Fitting a nanobody to a VOC domain-containing protein

How does a binder hold on to a surface that is partly oily and partly polar? The site on this VOC domain-containing protein mixes leucines and aromatic rings with amides, acids and lysines. Covering the oily groups is generally favorable, but a polar group that loses its water needs a new partner.

All structures and binding outcomes here are predictions from computer models, not measurements.

The target's sequence is: MKITRLDHLVITTKDISKSLYFYTNILGMELDENLFNEKKRYAVKFGNSKINIHVRAGEFQPAAKNPTIGSGDLCFIVDGDINNIKKEVESKGITIEEGVVKRTGALGPIDSIYLRDPDENLIEISTYNIDVAIKD

The starting nanobody's sequence is: DVQLVESGGGLVQAGGSLGLSCAASGTSSKIKNAGWYRQAPGKQREMVATSIKKGVTFYADSAKGRFTISRDNAKNTVYLQMNSLKPEDTAVYYCNYVYSENDPNNDDYWGQGTQVTVSS

Co-folded model of the target and the binder:
Amino acid sequence: MKITRLDHLVITTKDISKSLYFYTNILGMELDENLFNEKKRYAVKFGNSKINIHVRAGEFQPAAKNPTIGSGDLCFIVDGDINNIKKEVESKGITIEEGVVKRTGALGPIDSIYLRDPDENLIEISTYNIDVAIKD
Amino acid sequence: DVQLVESGGGLVQAGGSLGLSCAASGTSSKIKNAGWYRQAPGKQREMVATSIKKGVTFYADSAKGRFTISRDNAKNTVYLQMNSLKPEDTAVYYCNYVYSENDPNNDDYWGQGTQVTVSS
Repeated sequence: MKITRLDHLVITTKDISKSLYFYTNILGMELDENLFNEKKRYAVKFGNSKINIHVRAGEFQPAAKNPTIGSGDLCFIVDGDINNIKKEVESKGITIEEGVVKRTGALGPIDSIYLRDPDENLIEISTYNIDVAIKD
Repeated sequence: DVQLVESGGGLVQAGGSLGLSCAASGTSSKIKNAGWYRQAPGKQREMVATSIKKGVTFYADSAKGRFTISRDNAKNTVYLQMNSLKPEDTAVYYCNYVYSENDPNNDDYWGQGTQVTVSS
């Protein structure tokens, strides 16, 4: 068996409206409109992945044994300048808890900022392109 | 080059109404989100209302029941109808557009701001 990617994950929110605002307006993800319109289920999409957002613990079975609000610790990779991304997020009234700082991602060094979603999940936003200026 | 032009700000008495509009030009890209933020002196900028798509909206608690966001995608315009205005609604109001087309520099655009002043 060879796992190639993470297709999706699930978070549980206490406020679906705040969650949808955060992941779509702040993080720039897309609402899965067909799922919302057809089934009144919530998901946001980015790249080749998605986040399913549940409004109650265990509302769809099978489920995580203990779905816990605020237990998420997620890192998203973005394109662009992390300093400009930090300014963009701050201009919308979001507090950056830490960053810009250097970290190690799955493929090597990253520059990161840390913030909280409406459920106090830890959200890391990171870029890999920190070495372009030193290669020359 | 994307340009956002806000209009409709001004001075109004408490209990009054005001309509804001924000027109976008300089792009053929699809709007993901359109919304309104405000910033009062000495305060952090805060979201007031957002339209995730036509018919799907989110409001700050301070705006619920008094403010209505709407959008006209054909005109690239977002609106904010503000009713039952209070002195604490006094702020500079900014429109915000998020586009689906990825610009490696910025997919998030702001207007210049329009002043709303609510007198008692």

Residues are numbered sequentially along each chain, not by an antibody scheme. Each round makes its changes in the parent, the best nanobody so far, either in the binding loops (CDR1, CDR2 and CDR3) or in the framework that supports them.

Is the variant with Phe58 to Tyr, in CDR2, predicted to be the better binder? Yes, by a wide margin. Both rings lie against the target's Ser17, Lys18 and Tyr21. The added hydroxyl may suit this partly polar stretch of helix, though no new hydrogen bond appears to explain the gain. This variant becomes the parent.

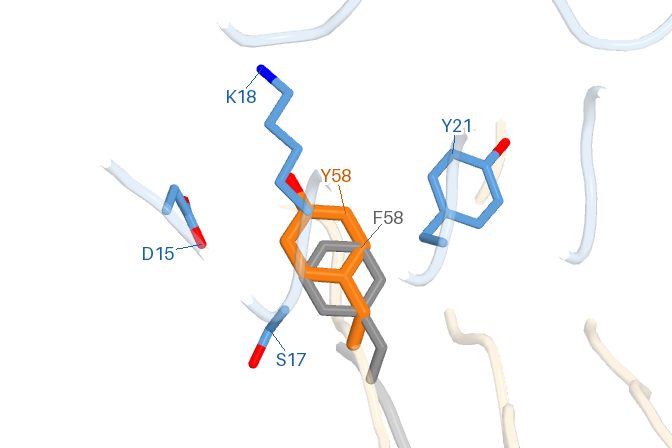
Phe58 to Tyr, with the old side chain in gray, the new one in orange, and the target's Asp15, Ser17, Lys18 and Tyr21 in blue. In every panel, a dashed line is a polar contact in that particular model; the text goes by what most predictions agree on, which may be fewer bonds.

Up, down or flat: how do Lys32 to Arg in CDR1 and Val98 to Ile in CDR3 affect predicted binding? Down. Lysine forms a salt bridge with the target's Glu30, whereas arginine rests against it and hydrogen-bonds to the target's Gly28 backbone. Isoleucine meets the target's Asn25 as valine does, but the binder's Asn96 loses its hydrogen bond to that residue. Either change could be responsible, and neither is kept.

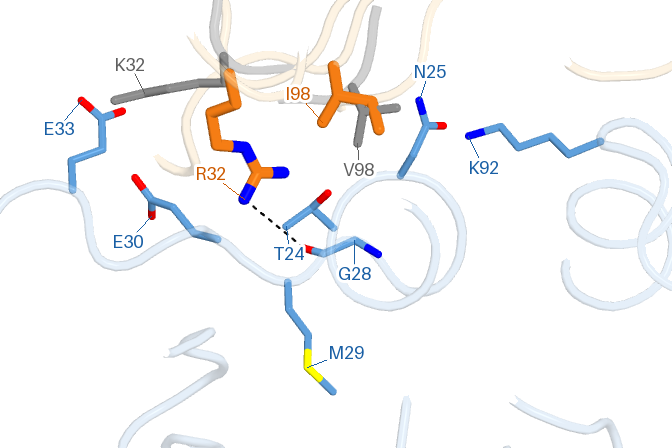
Lys32 to Arg and Val98 to Ile, with the target's Asn25, Gly28 and Glu30.

Do Ile52 to Phe and Thr57 to Asn, both in CDR2, leave binding unchanged? No, predicted binding falls steeply. The parent's Ile52 nestles among the target's Leu20, Tyr21, Thr24 and Leu31, while its Thr57 only grazes the target's Ser17. The variant cannot be placed reliably on the target. A ring may be too bulky for the isoleucine's niche, though the asparagine could also contribute.

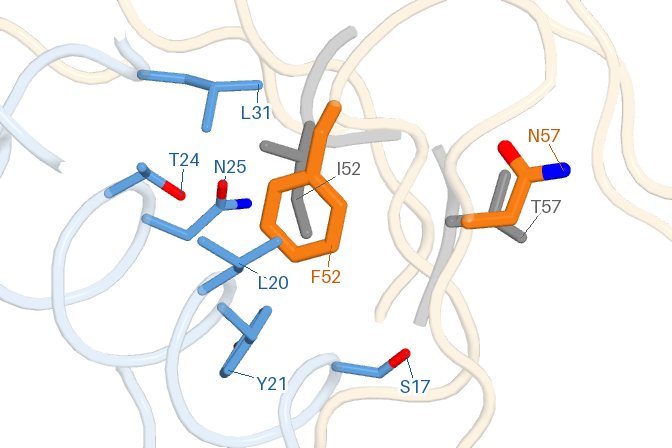
Ile52 to Phe and Thr57 to Asn, with the target's Ser17, Leu20, Tyr21, Thr24 and Leu31.

Is Asn96 to Glu, in CDR3, predicted to give a better binder? No, a much worse one. Asparagine hydrogen-bonds to the target's Asn25 and Lys92, and glutamate keeps the Asn25 bond while forming a salt bridge with Lys92. However, the binder's Asn33 loses its bond to Asn25, and its Val98 and Ile52 lose some packing. The longer, charged side chain seems to disturb more than its salt bridge repays.

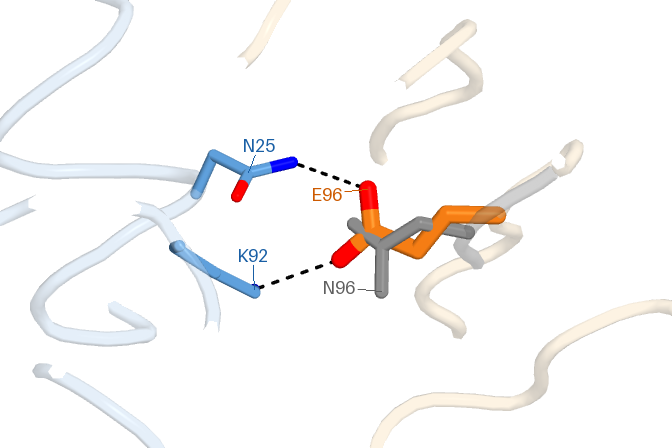
Asn96 to Glu, with the target's Asn25 and Lys92.

Does Ile52 to Val send predicted binding up, down or nowhere? Far down. Valine is just one carbon smaller, yet the model finds no dependable binding position. That carbon probably helps fill the space between the target's Leu20, Tyr21, Thr24 and Leu31. Since this change stands alone, it shows how sensitive the position is.

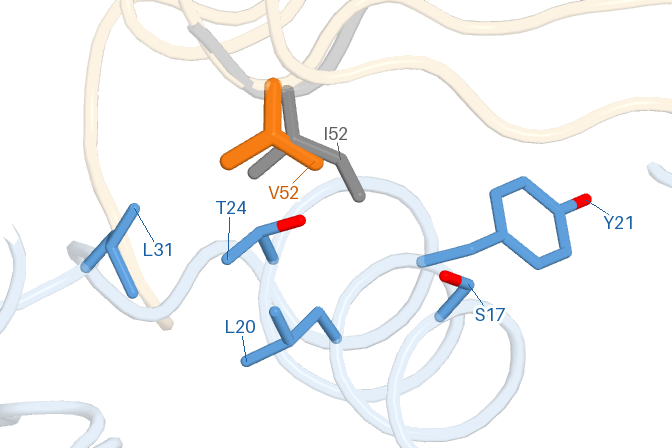
Ile52 to Val, laid onto the parent's pose, with the target's Leu20, Tyr21, Thr24 and Leu31.

Is binding unchanged by Asn33 to Tyr in CDR1 together with Tyr58 to Gln? No, it is predicted to drop sharply. The parent's Asn33 hydrogen-bonds to the target's Thr24 and Asn25, and its Tyr58 covers the same helix. The variant's placement is too uncertain to show new contacts. Crowding a polar spot or removing a ring could each explain the loss.

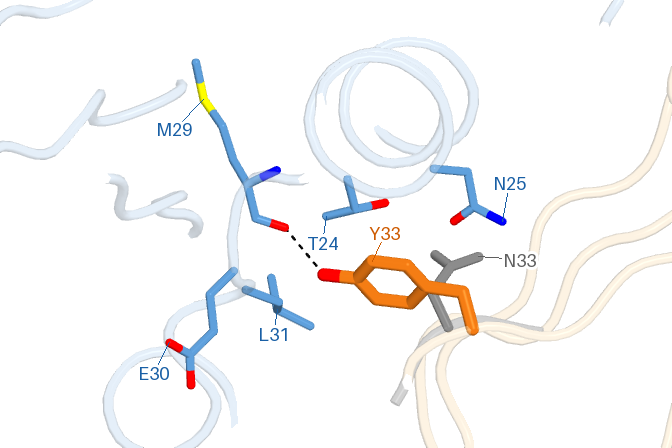
Asn33 to Tyr, with the target's Thr24 and Asn25.

Do Val98 to Ile, Asn106 to Tyr and Asp107 to Glu, all in CDR3, make a better binder? No, it is predicted to be worse. The binder's residues 106 and 107 have no lasting contact before or after, and residue 98 still leans on the target's Asn25. The contacts leave the loss unexplained, although Ile98 has now appeared in two losing variants.

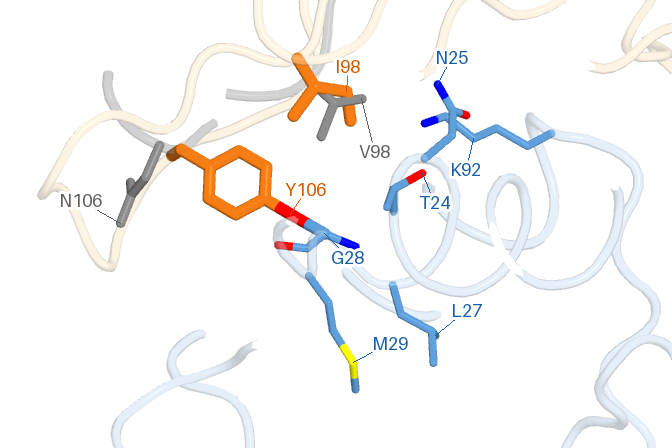
Val98 to Ile and Asn106 to Tyr, with the target's Thr24, Asn25 and Lys92.

Up, down or flat: what do Lys32 to Arg and, in CDR2, Lys53 to Thr and Val56 to Ile do to predicted binding? Up. Threonine gives up lysine's hydrogen bond to the target's Asn37, but bonds to its Glu33 and touches its Phe36. Isoleucine reaches beyond valine's partner, Phe36, to the target's Leu20 and Tyr42. Arginine touches the target's Glu30 without lysine's salt bridge. Elsewhere, the binder's Lys30 pairs with the target's Glu33, and its Thr57 backbone bonds to the target's Ser17. Fuller cover of the oily patch is a plausible cause, but the credit is shared, and all three changes enter the parent.

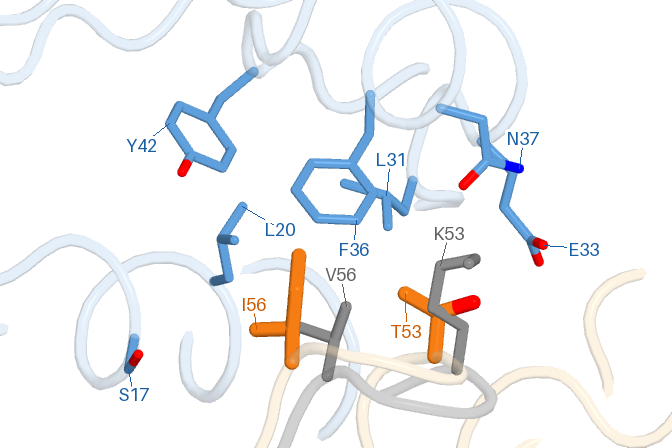
Lys53 to Thr and Val56 to Ile, with the target's Leu20, Leu31, Glu33, Phe36, Asn37 and Tyr42.

Does Gly55 to Ala, in CDR2, leave binding unchanged? Yes, the prediction is about the same. Either residue merely brushes the target's Phe36. The binder's Thr53 and Thr57 lose their hydrogen bonds, which suggests that these are not essential. The parent keeps its glycine.

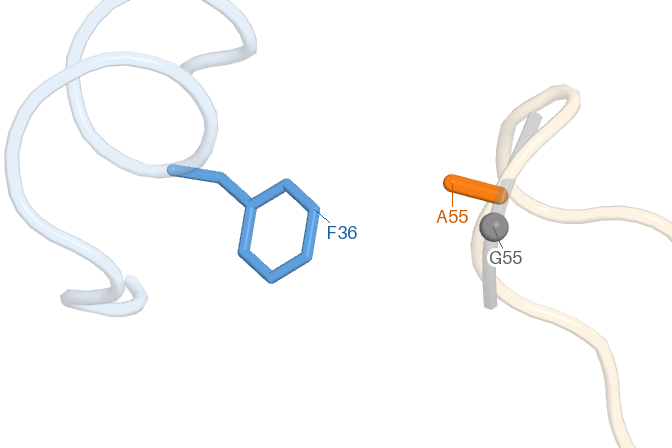
Gly55 to Ala, with the target's Phe36.

Is the variant with Gly55 to Asn and Asn96 to Lys predicted to bind better? No, far worse. The binder's residue 55 stays at the fringe, but lysine loses asparagine's hydrogen bond to the target's Asn25. The nanobody shifts, and its Asn33 and framework Tyr37 lose bonds to the target's Thr24 and Asn25, respectively. As with glutamate, a long, charged residue at 96 may upset this network, though it does not act alone here.

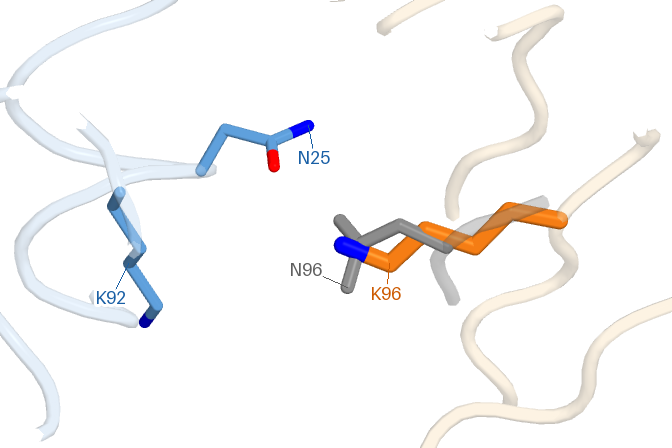
Asn96 to Lys, with the target's Asn25 and Lys92.

Which way does predicted binding move with Thr50 to Ala and Thr57 to Ile in CDR2, plus Asn102 to Asp in CDR3? Down. Alanine still touches the target's Tyr21, presumably with less surface than threonine. The binder's residue 57 loses its backbone bond to the target's Ser17, and its residue 102 stays out of steady contact. No single cause stands out, and the changes are dropped.

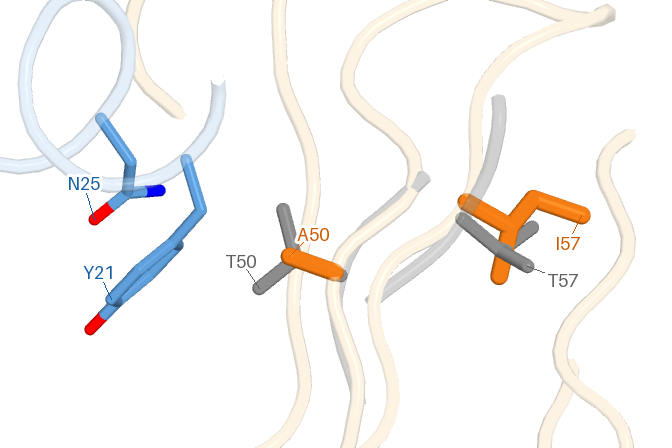
Thr50 to Ala and Thr57 to Ile, with the target's Tyr21 and Asn25.

Do Arg32 to Leu and Tyr58 to Met leave binding where it was? No, it is predicted to fall a long way. Leucine still meets the target's Glu30, and methionine its Ser17, Lys18 and Tyr21, though the binder's Thr57 loses its backbone bond. Similar contacts can hide different chemistry: leucine offers an acid no countercharge, and methionine lacks a flat ring and a hydroxyl. Either could matter.

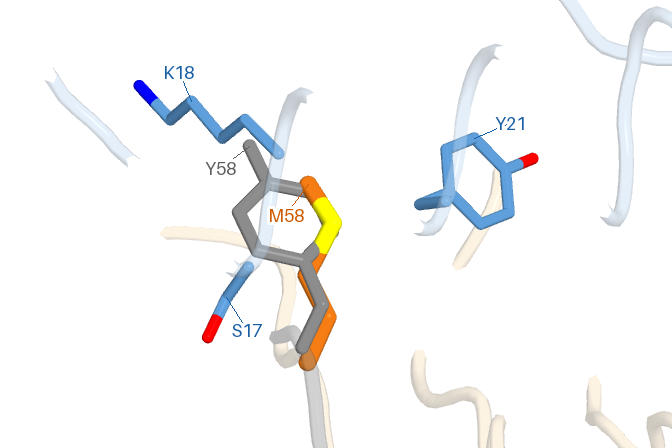
Tyr58 to Met, with the target's Ser17, Lys18 and Tyr21.

Are Ile56 to Leu and, in CDR3, Ser100 to Pro predicted to improve the binder? Yes, they are. Leucine holds on to the target's Leu20 and Phe36 but lets go of its Tyr42. Proline settles against the target's Glu30, which serine hardly reaches, and the binder's Glu101 gains a hydrogen bond to the target's Gly47 backbone. Proline may steady the loop, although its effect cannot be separated from leucine's. Both changes join the parent.

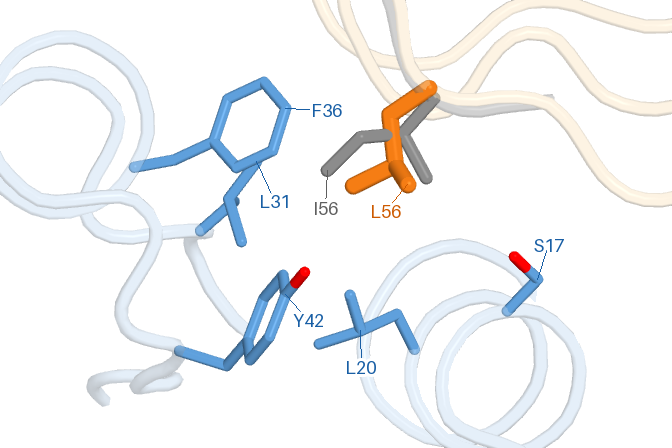
Ile56 to Leu, with the target's Leu20, Phe36 and Tyr42.

Up, down or flat: how do Arg32 to Asn, Asn33 to Val and Tyr58 to Gly affect predicted binding? Down, and steeply. The salt bridge that arginine makes with the target's Glu30 in this parent disappears. Valine touches the target's Thr24 and Asn25 but cannot replace asparagine's hydrogen bonds, and glycine leaves the tyrosine's patch of helix nearly bare. All three losses may contribute.

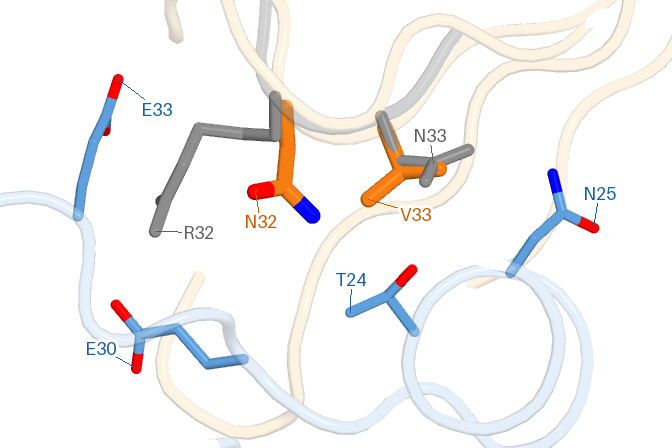
Arg32 to Asn and Asn33 to Val, with the target's Thr24, Asn25 and Glu30.

Is binding unchanged by Thr53 to Ser, Leu56 to Ile and Tyr58 to Ile? No, the prediction goes down. Serine loses threonine's packing and its hydrogen bond to the target's Glu33, while both isoleucines keep their predecessors' partners. The binder's framework residues Gln44 and Arg45 also lose contacts around the target's Glu90, Ser91 and Gly93. A looser CDR2 fit may be felt across the interface, and the parent stands.

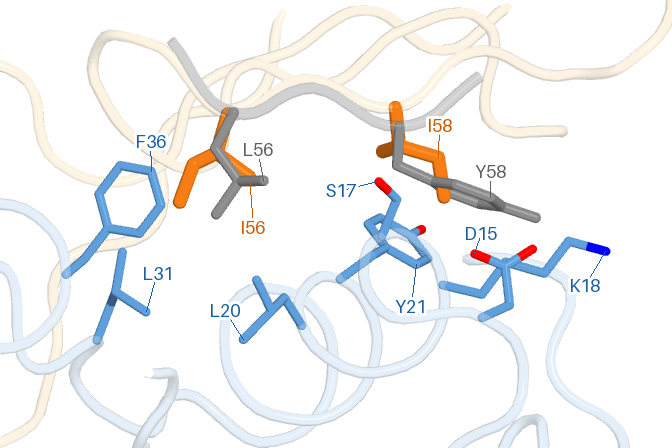
Leu56 to Ile and Tyr58 to Ile, with the target's Ser17, Lys18, Leu20, Tyr21 and Phe36.

Do Asn96 to Trp and Glu101 to Tyr, both in CDR3, make a better binder? No, the prediction is much worse. Tryptophan presses on the target's Asn25 without asparagine's hydrogen bond, and the binder's Tyr37 loses its bond there too. Tyrosine trades glutamate's bond to the target's Gly47 backbone for contact with its Glu30. Given the earlier results at 96, tryptophan is the likelier cause.

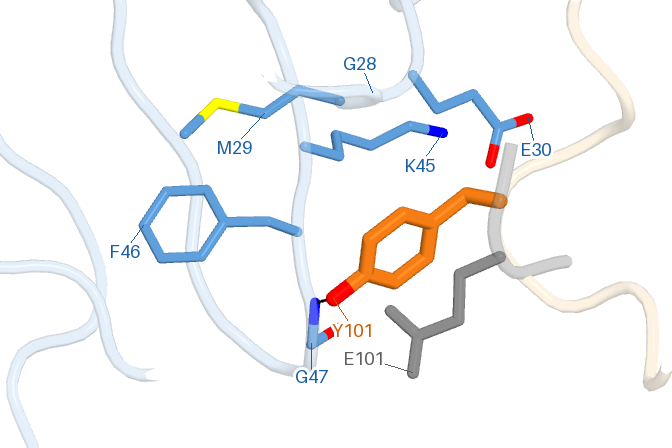
Glu101 to Tyr, with the target's Glu30 and Gly47.

Is predicted binding up, down or flat with Thr50 to Val, Lys54 to Arg in CDR2, and Glu101 to Asp? Flat. Valine, shaped like threonine, keeps contact with the target's Tyr21 and adds its Asn25. Arginine, like lysine, only skims the target's Phe36, and aspartate preserves the bond to its Gly47 backbone. The binder's Lys30 salt bridge and Thr57 backbone bond vanish at no evident net cost. The parent is retained.

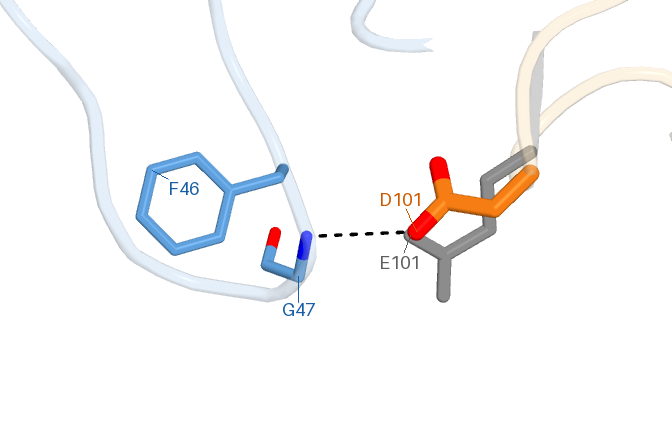
Glu101 to Asp, with the target's Phe46 and Gly47.

Do Glu101 to Ala and Asn102 to Arg leave binding unchanged? Yes, it is predicted to be comparable. Alanine loses the bond to the target's Gly47 backbone, but arginine takes it over and turns asparagine's hydrogen bond with the target's Glu30 into a salt bridge. It also brings its positive charge near the target's Lys45. Gains and losses may cancel, and neither change is adopted.

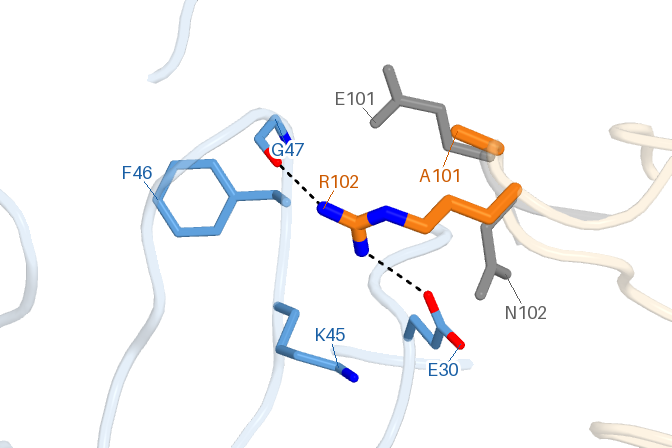
Glu101 to Ala and Asn102 to Arg, with the target's Glu30, Lys45 and Gly47.

The best design overall therefore carries Lys32 to Arg, Lys53 to Thr, Val56 to Leu, Phe58 to Tyr and Ser100 to Pro. Its interface is modeled with confidence, and it is predicted to bind far better than the starting nanobody.

Its sequence is: DVQLVESGGGLVQAGGSLGLSCAASGTSSKIRNAGWYRQAPGKQREMVATSITKGLTYYADSAKGRFTISRDNAKNTVYLQMNSLKPEDTAVYYCNYVYPENDPNNDDYWGQGTQVTVSS

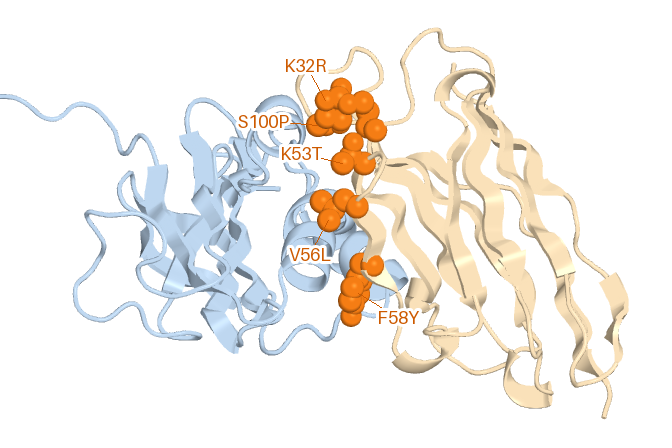
The whole final complex, with the target in pale blue, the binder in pale orange and the side chains that differ from the start as orange spheres.

What, then, does this target want? Along its helix from Ser17 to Asn25, the predictions favor tyrosine at binder position 58 and isoleucine at 52, each supported by a change made alone. Around the target's Thr24 and Asn25, they favor compact hydrogen-bonding partners, the binder's Asn33 and Asn96, supported by its Tyr37.

Evidence from combined changes points to threonine at binder position 53 and leucine at 56, over the target's Leu20, Leu31 and Phe36. It also supports a positive residue at binder position 32 and proline at 100, beside the target's Glu30. The binder's Asp108 and Trp110 meet the target's Lys92, though neither is tested, and its positions 54, 55, 101 and 102 tolerate some variation.

The predictions argue against resizing the binder's Ile52, removing its ring at 58, or putting a long or bulky residue at 96, even when that offers a new salt bridge.